# Mutating a minibinder against an IraD/Gp25-like protein

The target was an IraD/Gp25-like domain-containing protein from Trinickia.

Target sequence: MLVDNDFLGRGWSFPIGLSTSGRLRWSTGEEKIRQSILIILRTVPGERVLMPTFGCRLGELVFAPDSNATRALAQAYVNEALRLWEPRIEPPAVTVDVDPKAPNVLQIAIDYVVRTTNRAGNLVYPFYLK

Starting binder: NPKLRRLYNKLAKYEGIKEKYMLRHQKLLDAGYSPDSPEVQAAVKNLGIYLEKVDATEEKIEAEEAAEAAAQ

In silico complex, binder last:
């Protein structure tokens, strides 16, 4: 059982290199890309004084209703952020769904390909509405 | 350890160049350049190159430190 209280976000996929139960170990480079993606998604534009565009506009949606329009904006904001700030991946496939157990949580699934290795990666980022 | 010293010097160099391209990217956006403009695309491409160089150098440092620890 993975620790439910993920240190980088809610609904996280498994960690690299220390997986239990015989899971494949990922390279250090793959882990660094995953960490970069999470940092970008968690950073509010303006937080980095010298780089105010760095980050992701997801925070604009915190008080939005759970609607198709909100999910489409979440998808667009994640794509925009990663296109601007994570050049090591090809443009990702981003899908947004609602966790049936927590209807105030957008589950943002990100599927990507690392340009230099052509290896697939993925993660799920929970975003809380309120 | 002279190999570790050289690797850390290289890491510092690559991190500096990476930061330069992050700042250049931000400056271009501030000046109103489109993300699709050749200027922004060049800055983003160079950012990617130096992100990879930093990561590769960090991997070499981790490997060398592990080898040194095992020899003790």
């Amino acid at each position: 059982m993975l620790v439910d209280n993920d240190f980088l976000g809610r609904g996280w996929s498994f960690p690299i290199g220390l997986s239990t139960s015989g899971r494949l170990r990922w390279s250090t480079g793959e882990e660094k890309i995953r960490q970069s993606i999470l940092i970008i998604l968690r950073t509010v534009p303006g937080e980095r004084v010298l780089m105010p565009t760095f980050g992701c506009r997801l925070g604009e949606l915190v008080f939005a209703p759970d609607s198709n329009a909100t999910r489409a904006l979440a998808q667009a904001y994640v794509n925009e952020a990663l296109r601007l700030w994570e050049p090591r991946i090809e443009p990702p496939a981003v899908t947004v769904d609602v966790d049936p157990k927590a209807p105030n949580v957008l589950q943002i699934a990100i599927d990507y390909v690392v340009r230099t290795t052509n290896r697939a990666g993925n993660l799920v980022y929970p975003f809380y509405l309120k | 350890n002279p190999k570790l010293r050289r690797l850390y010097n290289k890491l510092a160099k690559y991190e500096g160049i990476k930061e330069k391209y992050m700042l250049r990217h931000q400056k271009l956006l501030d000046a109103g350049y489109s993300p699709d403009s050749p200027e922004v695309q060049a800055a983003v491409k160079n950012l990617g190159i130096y992100l990879e160089k930093v990561d590769a150098t960090e991997e070499k440092i981790e490997a060398e430190e592990a080898a040194e620890a095992a020899a003790q």

Every structure and every change in binding described here was computed, not measured.

## The edges of the interface

The first mutant changed binder aspartate 55 to serine. The aspartate had rested against target Lys32 and formed a salt bridge with target Arg88. Predicted affinity held about level, and the starting design remained the running best. Ser55 hydrogen-bonded to the same arginine, which perhaps offset the lost charge pair.

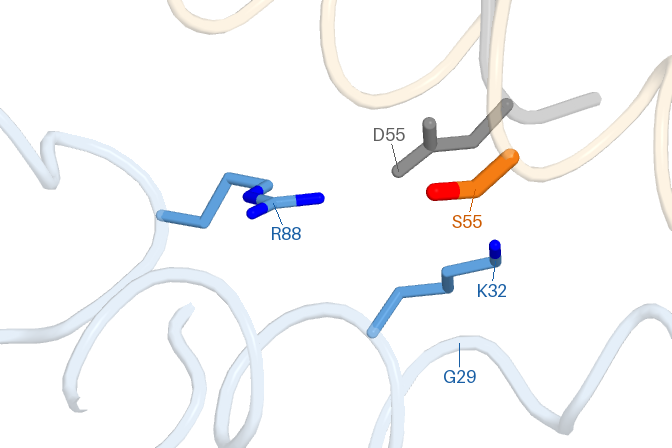
Aspartate 55 (gray) to serine (orange), with target Gly29, Lys32 and Arg88 (blue). In every panel, a dashed line is a polar contact in that particular model; the text follows the consensus of the predictions, so the two can differ.

Next came leucine 29 to methionine and aspartate 36 to histidine, replacing a contact with target Thr53 and a salt bridge to target Arg83, respectively. The pair was predicted to be harmful. The binder could not be placed reliably, so the cause remained unclear.

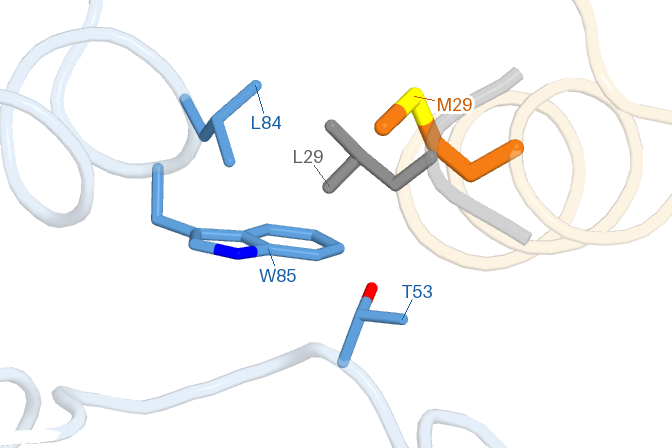
Leucine 29 to methionine, with target Thr53, Leu84 and Trp85.

Aspartate 30 to glutamine altered a first-helix residue with no consistent target contact. Predicted affinity rose sharply, and this became the running best. Gln30 only grazed target Pro52 and Thr53, but binder Glu52 gained a salt bridge to target Arg115 and binder Glu62 a hydrogen bond to target Thr28, while binder Met22 and Leu23 lost some packing. The benefit of removing the charge may have been largely indirect.

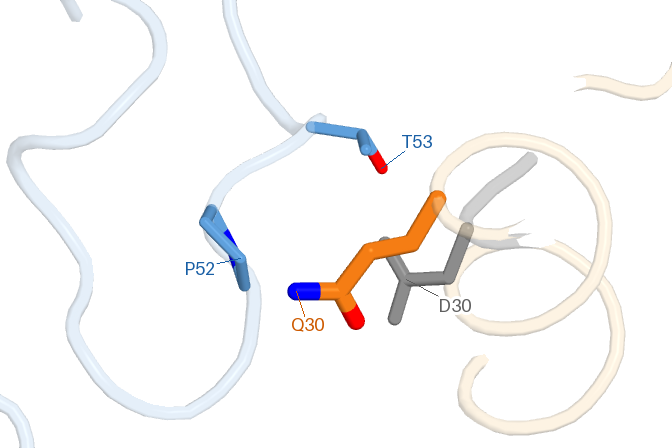
Aspartate 30 to glutamine, with target Pro52 and Thr53 and the old binder overlaid on the new pose.

## Around target Met51 and Leu84

One mutant combined methionine 22 to histidine, proline 35 to methionine and glutamate 52 to tryptophan. The methionine had touched target Met51, the proline target Leu84, and the glutamate target Arg115 and Thr116. It scored below the running best. In a shifted pose, His22 met target Leu8, Met35 added target Glu80, and Trp52 spread over a patch including target Ile33 and Val114. Binder His25 lost hold of target Leu84 and Trp85, possibly outweighing the new packing.

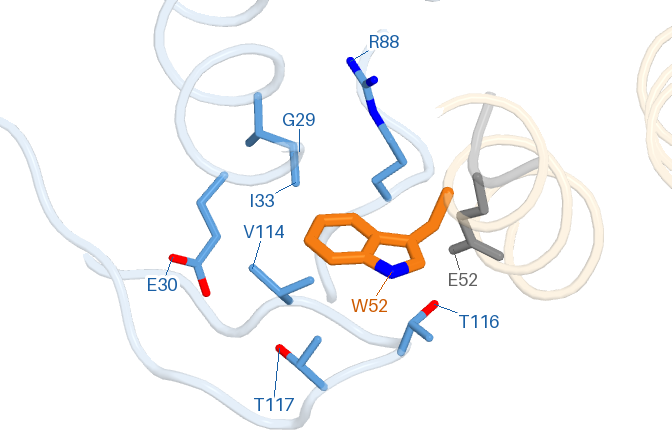
Glutamate 52 to tryptophan, with target Ile33, Val114 and Thr116.

Glutamate 19 to methionine replaced a first-helix residue lacking a regular partner. The result was a large predicted loss. Met19 reached target Met51, but the binder shifted and lost its polar links to target Arg115 and Thr28. In this setting, the hydrophobic contact apparently could not make up for the movement.

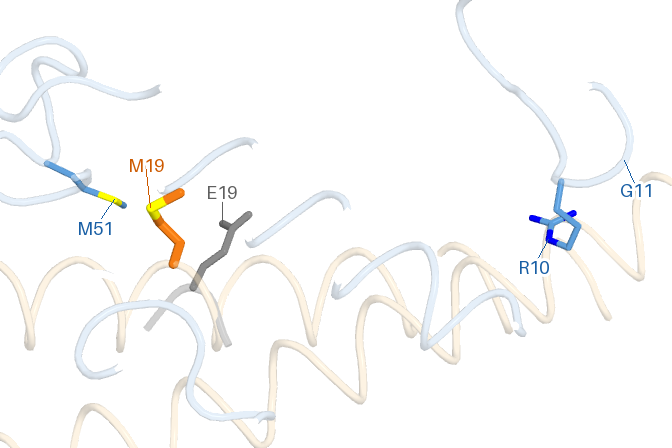
Glutamate 19 to methionine, with target Arg10, Gly11 and Met51.

Leucine 23 to methionine came with aspartate 55 to alanine. The leucine had brushed target Met51, and the aspartate had paired with target Lys32 and Arg88. Predicted affinity fell steeply. Met23 made only faint contacts, and the bridge to target Arg115 disappeared. Unlike aspartate or serine, Ala55 offered target Arg88 no polar partner, a plausible contributor.

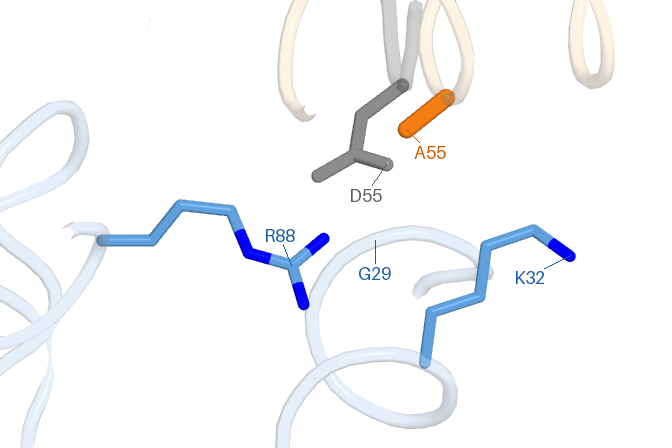
Aspartate 55 to alanine, with target Gly29, Lys32 and Arg88.

Glutamate 19 to alanine shortened the partnerless first-helix side chain. This mutant was a far poorer predicted binder. Ala19 found no partner either, yet the pose moved and the bridge to target Arg115 broke again. Local contacts did not explain this; the glutamate may have favored that pose indirectly.

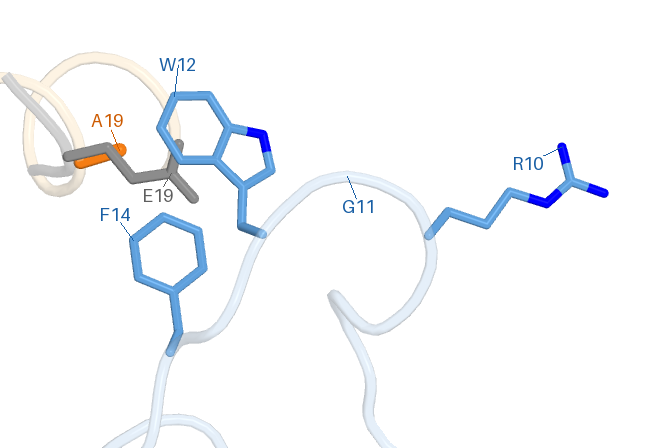
Glutamate 19 to alanine, with target Arg10, Trp12 and Phe14.

In the binder's loop, proline 35 to histidine replaced a ring lying against target Leu84. It was predicted to be very harmful. His35 kept that contact and added target Glu80, but the binder shifted. Proline restricts the backbone, and that stiffness may have mattered more than extra contact.

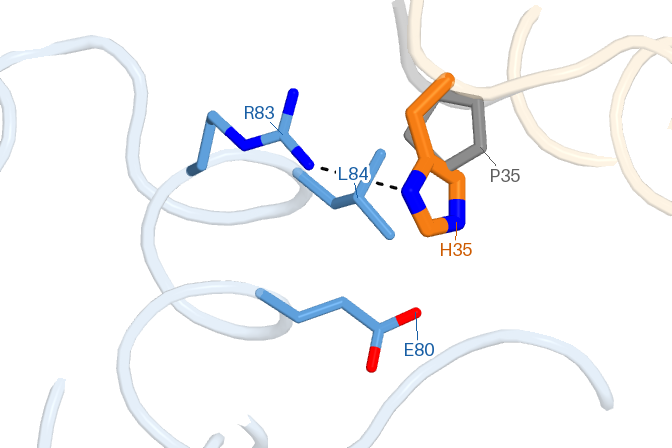
Proline 35 to histidine, with target Glu80, Arg83 and Leu84.

## Target Thr53 and its surroundings

Glutamine 26 to aspartate was paired with valine 44 to isoleucine. The glutamine had lain along target Met51, Pro52 and Thr53, hydrogen-bonding to the threonine's backbone and side chain; the valine had touched target Pro87. A predicted gain made this the running best. Asp26 preserved the hydrogen bonds, Ile44 met target Leu84, and binder Met22 and Leu23 regained packing. A closer hydrophobic fit may have outweighed the lost salt bridges to target Arg83 and Arg115, though neither mutation was tested alone.

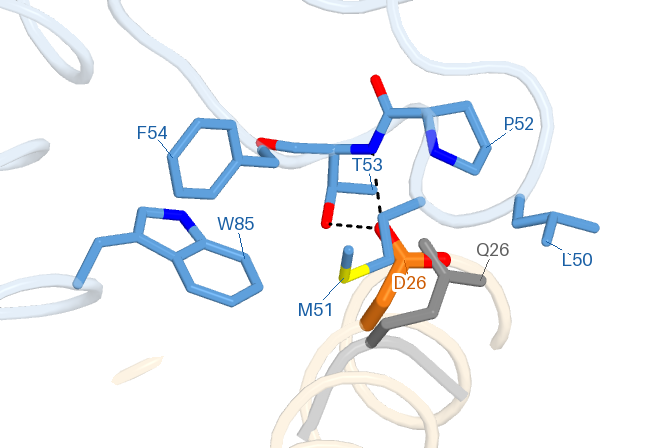
Glutamine 26 to aspartate, with target Met51, Pro52 and Thr53.

Aspartate 26 to tyrosine and isoleucine 44 to tyrosine then replaced those partners of target Thr53 and Leu84. The mutant scored far below the running best. No dependable pose emerged; the aromatic rings may have been too bulky.

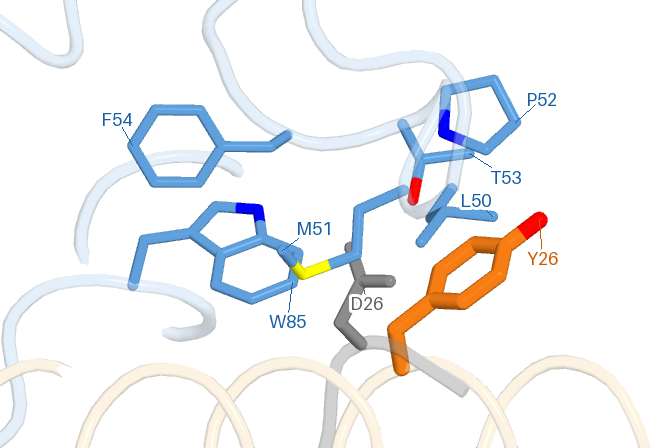
Aspartate 26 to tyrosine, with target Met51, Thr53 and Trp85.

Another mutant joined glutamate 15 to tyrosine, aspartate 26 to threonine and leucine 51 to phenylalanine. The glutamate had lacked stable contacts, the aspartate had held target Thr53, and the leucine had leaned on target Pro87 and Arg88. Predicted affinity dropped sharply. The binder sat differently, with Tyr15 skimming target Arg48, Phe51 keeping the leucine's partners, and Thr26 bonding to the backbone of target Leu84. Losing the anchor at target Thr53 was a likely factor.

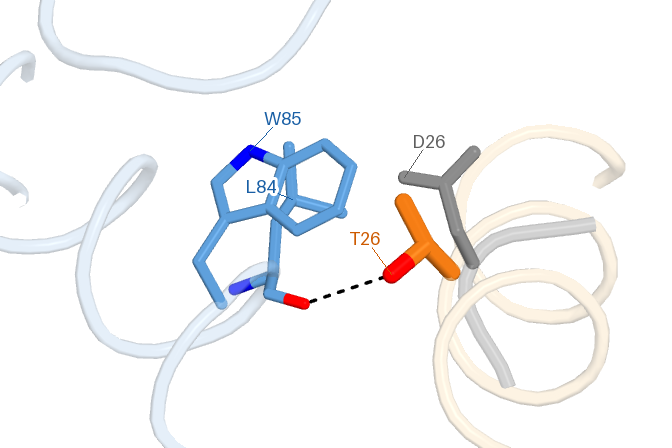
Aspartate 26 to threonine, with target Leu84 and Trp85 and the old binder overlaid on the new pose.

Glutamate 15 to histidine, methionine 22 to phenylalanine and glutamate 52 to glutamine came together. Glu15 had been unengaged, Met22 had touched target Met51 and Phe54, and Glu52 target Arg88 and Thr116. A large predicted loss followed. The pose moved: His15 brushed target Trp12, Phe22 traded target Phe54 for Leu8 and Trp85, and Gln52 left target Arg88. As with histidine earlier, a ring at position 22 may have displaced the helix.

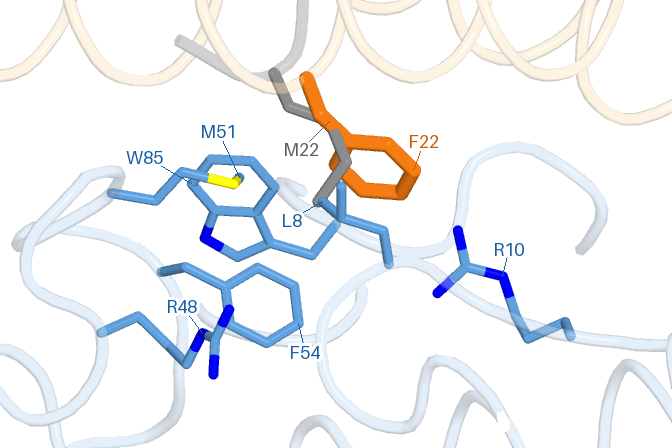
Methionine 22 to phenylalanine, with target Leu8, Met51, Phe54 and Trp85.

Aspartate 26 to serine and glutamate 52 to aspartate shortened the side chains facing target Thr53 and Arg88, respectively. This was a poorer predicted binder, although the bridge to target Arg83 returned. Ser26 bonded to the side chain of target Thr53 but not its backbone, and Asp52 no longer reached target Thr116. The missing backbone bond seemed the likelier cost.

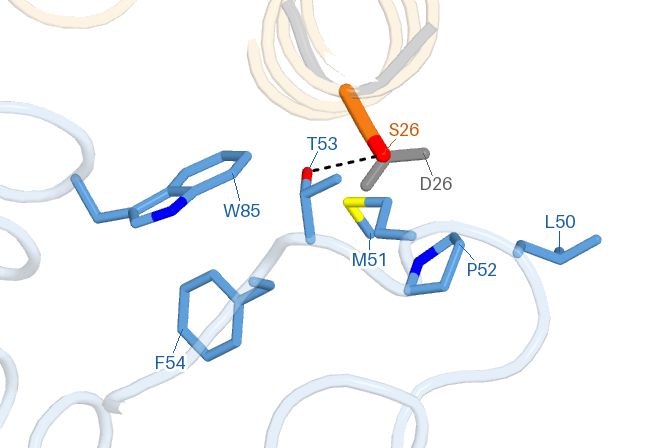
Aspartate 26 to serine, with target Met51 and Thr53.

## Along the binder's helices and loop

The next mutant carried glutamate 19 to methionine, histidine 25 to threonine and glutamate 52 to aspartate. Glu19 had remained unengaged, His25 had touched target Leu84 and Trp85 and bonded to that leucine's backbone, and Glu52 had met target Arg88 and Thr116. The combination was predicted to be helpful and became the running best. Met19 settled against target Met51, Thr25 against target Trp85 and Asp52 against target Arg88, while the bridge to target Arg83 re-formed. Met19 and Asp52 had each appeared in predicted losses, so context probably mattered. Smaller residues at binder positions 25 and 26 may have accommodated the methionine's contact.

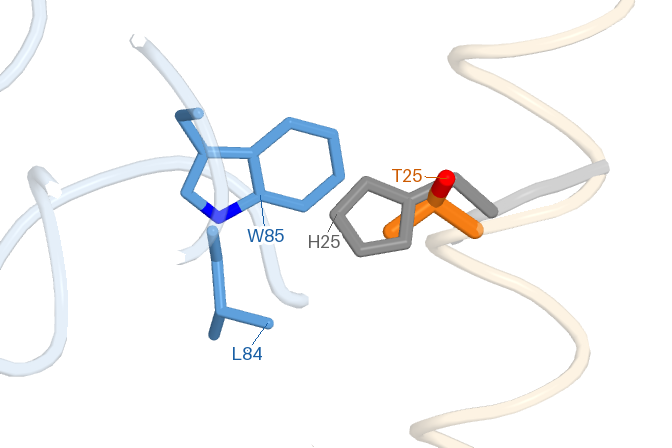
Histidine 25 to threonine, with target Leu84 and Trp85.

Glutamate 58 to aspartate trimmed a second-helix residue that had touched target Trp26 and paired with target Lys32. It was predicted to be harmless but was not carried forward. Asp58 lost the tryptophan contact and kept the salt bridge, suggesting that side-chain length mattered little here.

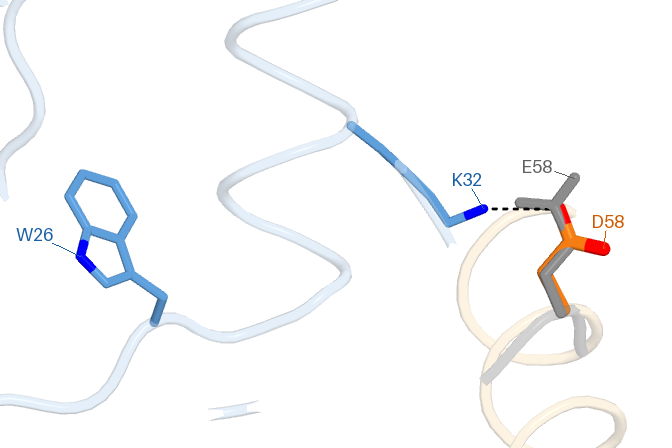
Glutamate 58 to aspartate, with target Trp26 and Lys32.

Proline 35 to tryptophan revisited the loop's contact with target Leu84. Predicted affinity fell. Trp35 lay against target Arg83 and Leu84, while binder Asp36 lost its bridge to that arginine. Once more, a larger side chain seemed a poor exchange for proline's shape.

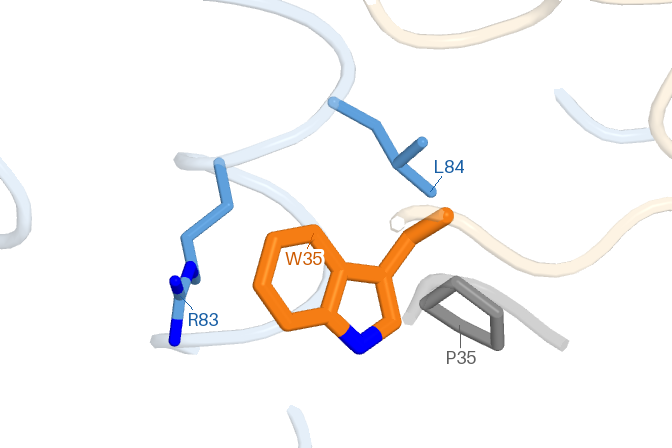
Proline 35 to tryptophan, with target Arg83 and Leu84.

Leucine 29 to lysine accompanied leucine 51 to phenylalanine. Leu29 had touched target Thr53 and Leu84, and Leu51 target Pro87 and Arg88. The mutant scored about level with the running best and was not kept. The new residues retained those contacts, with Lys29 also bridging to target Glu80 and binder Asp52 to target Arg115. Packing lost at binder Pro35, Asp52 and Asp55 may have cancelled these additions.

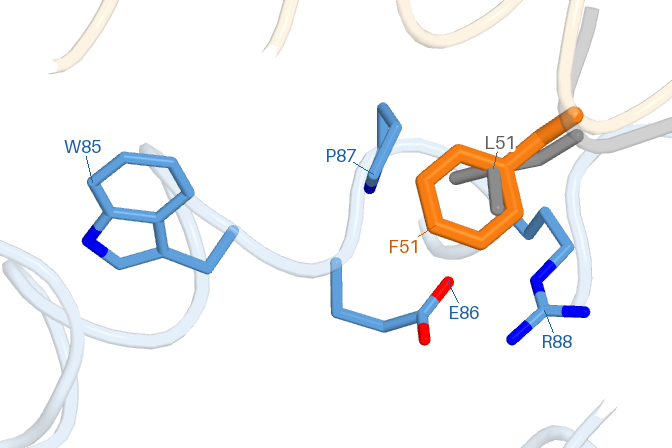
Leucine 51 to phenylalanine, with target Pro87 and Arg88.

## The whole interface

The best design overall carried glutamate 19 to methionine, histidine 25 to threonine, glutamine 26 to aspartate, aspartate 30 to glutamine, valine 44 to isoleucine and glutamate 52 to aspartate. It was a far better predicted binder than the start, with a confidently modelled interface.

Final binder: NPKLRRLYNKLAKYEGIKMKYMLRTDKLLQAGYSPDSPEVQAAIKNLGIYLDKVDATEEKIEAEEAAEAAAQ

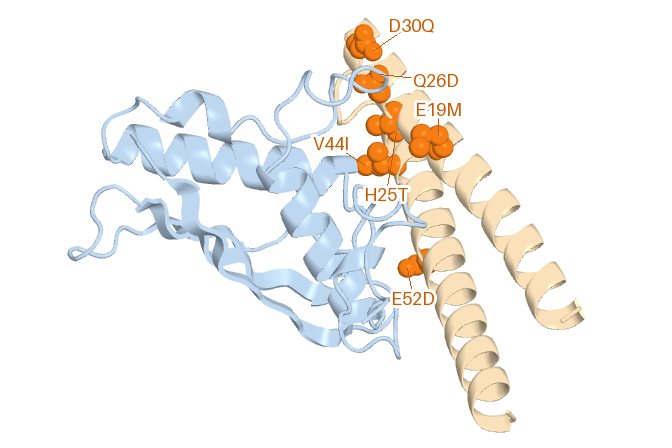
The final complex, with the target pale blue, the binder pale orange and mutated side chains as orange spheres.

On the binder's first helix, the predictions favored neutral Gln30, the only mutation to give a gain alone, and Asp26 bonded to the backbone and side chain of target Thr53. Hydrophobic contacts surrounded that anchor: binder Met19 and Met22 on target Met51, binder Leu29, Pro35 and Ile44 on target Leu84, and binder Leu47 and Leu51 on target Pro87. On the second helix, they favored a polar residue at position 55 facing target Arg88, and accepted either acid at 58 facing target Lys32.

The predictions argued against replacing binder Pro35, and supported replacing Glu19 only alongside other mutations. Rings at binder position 22, tyrosine at 26 or 44, serine or threonine at 26 and alanine at 55 also looked worth avoiding, although each was tested only in combination.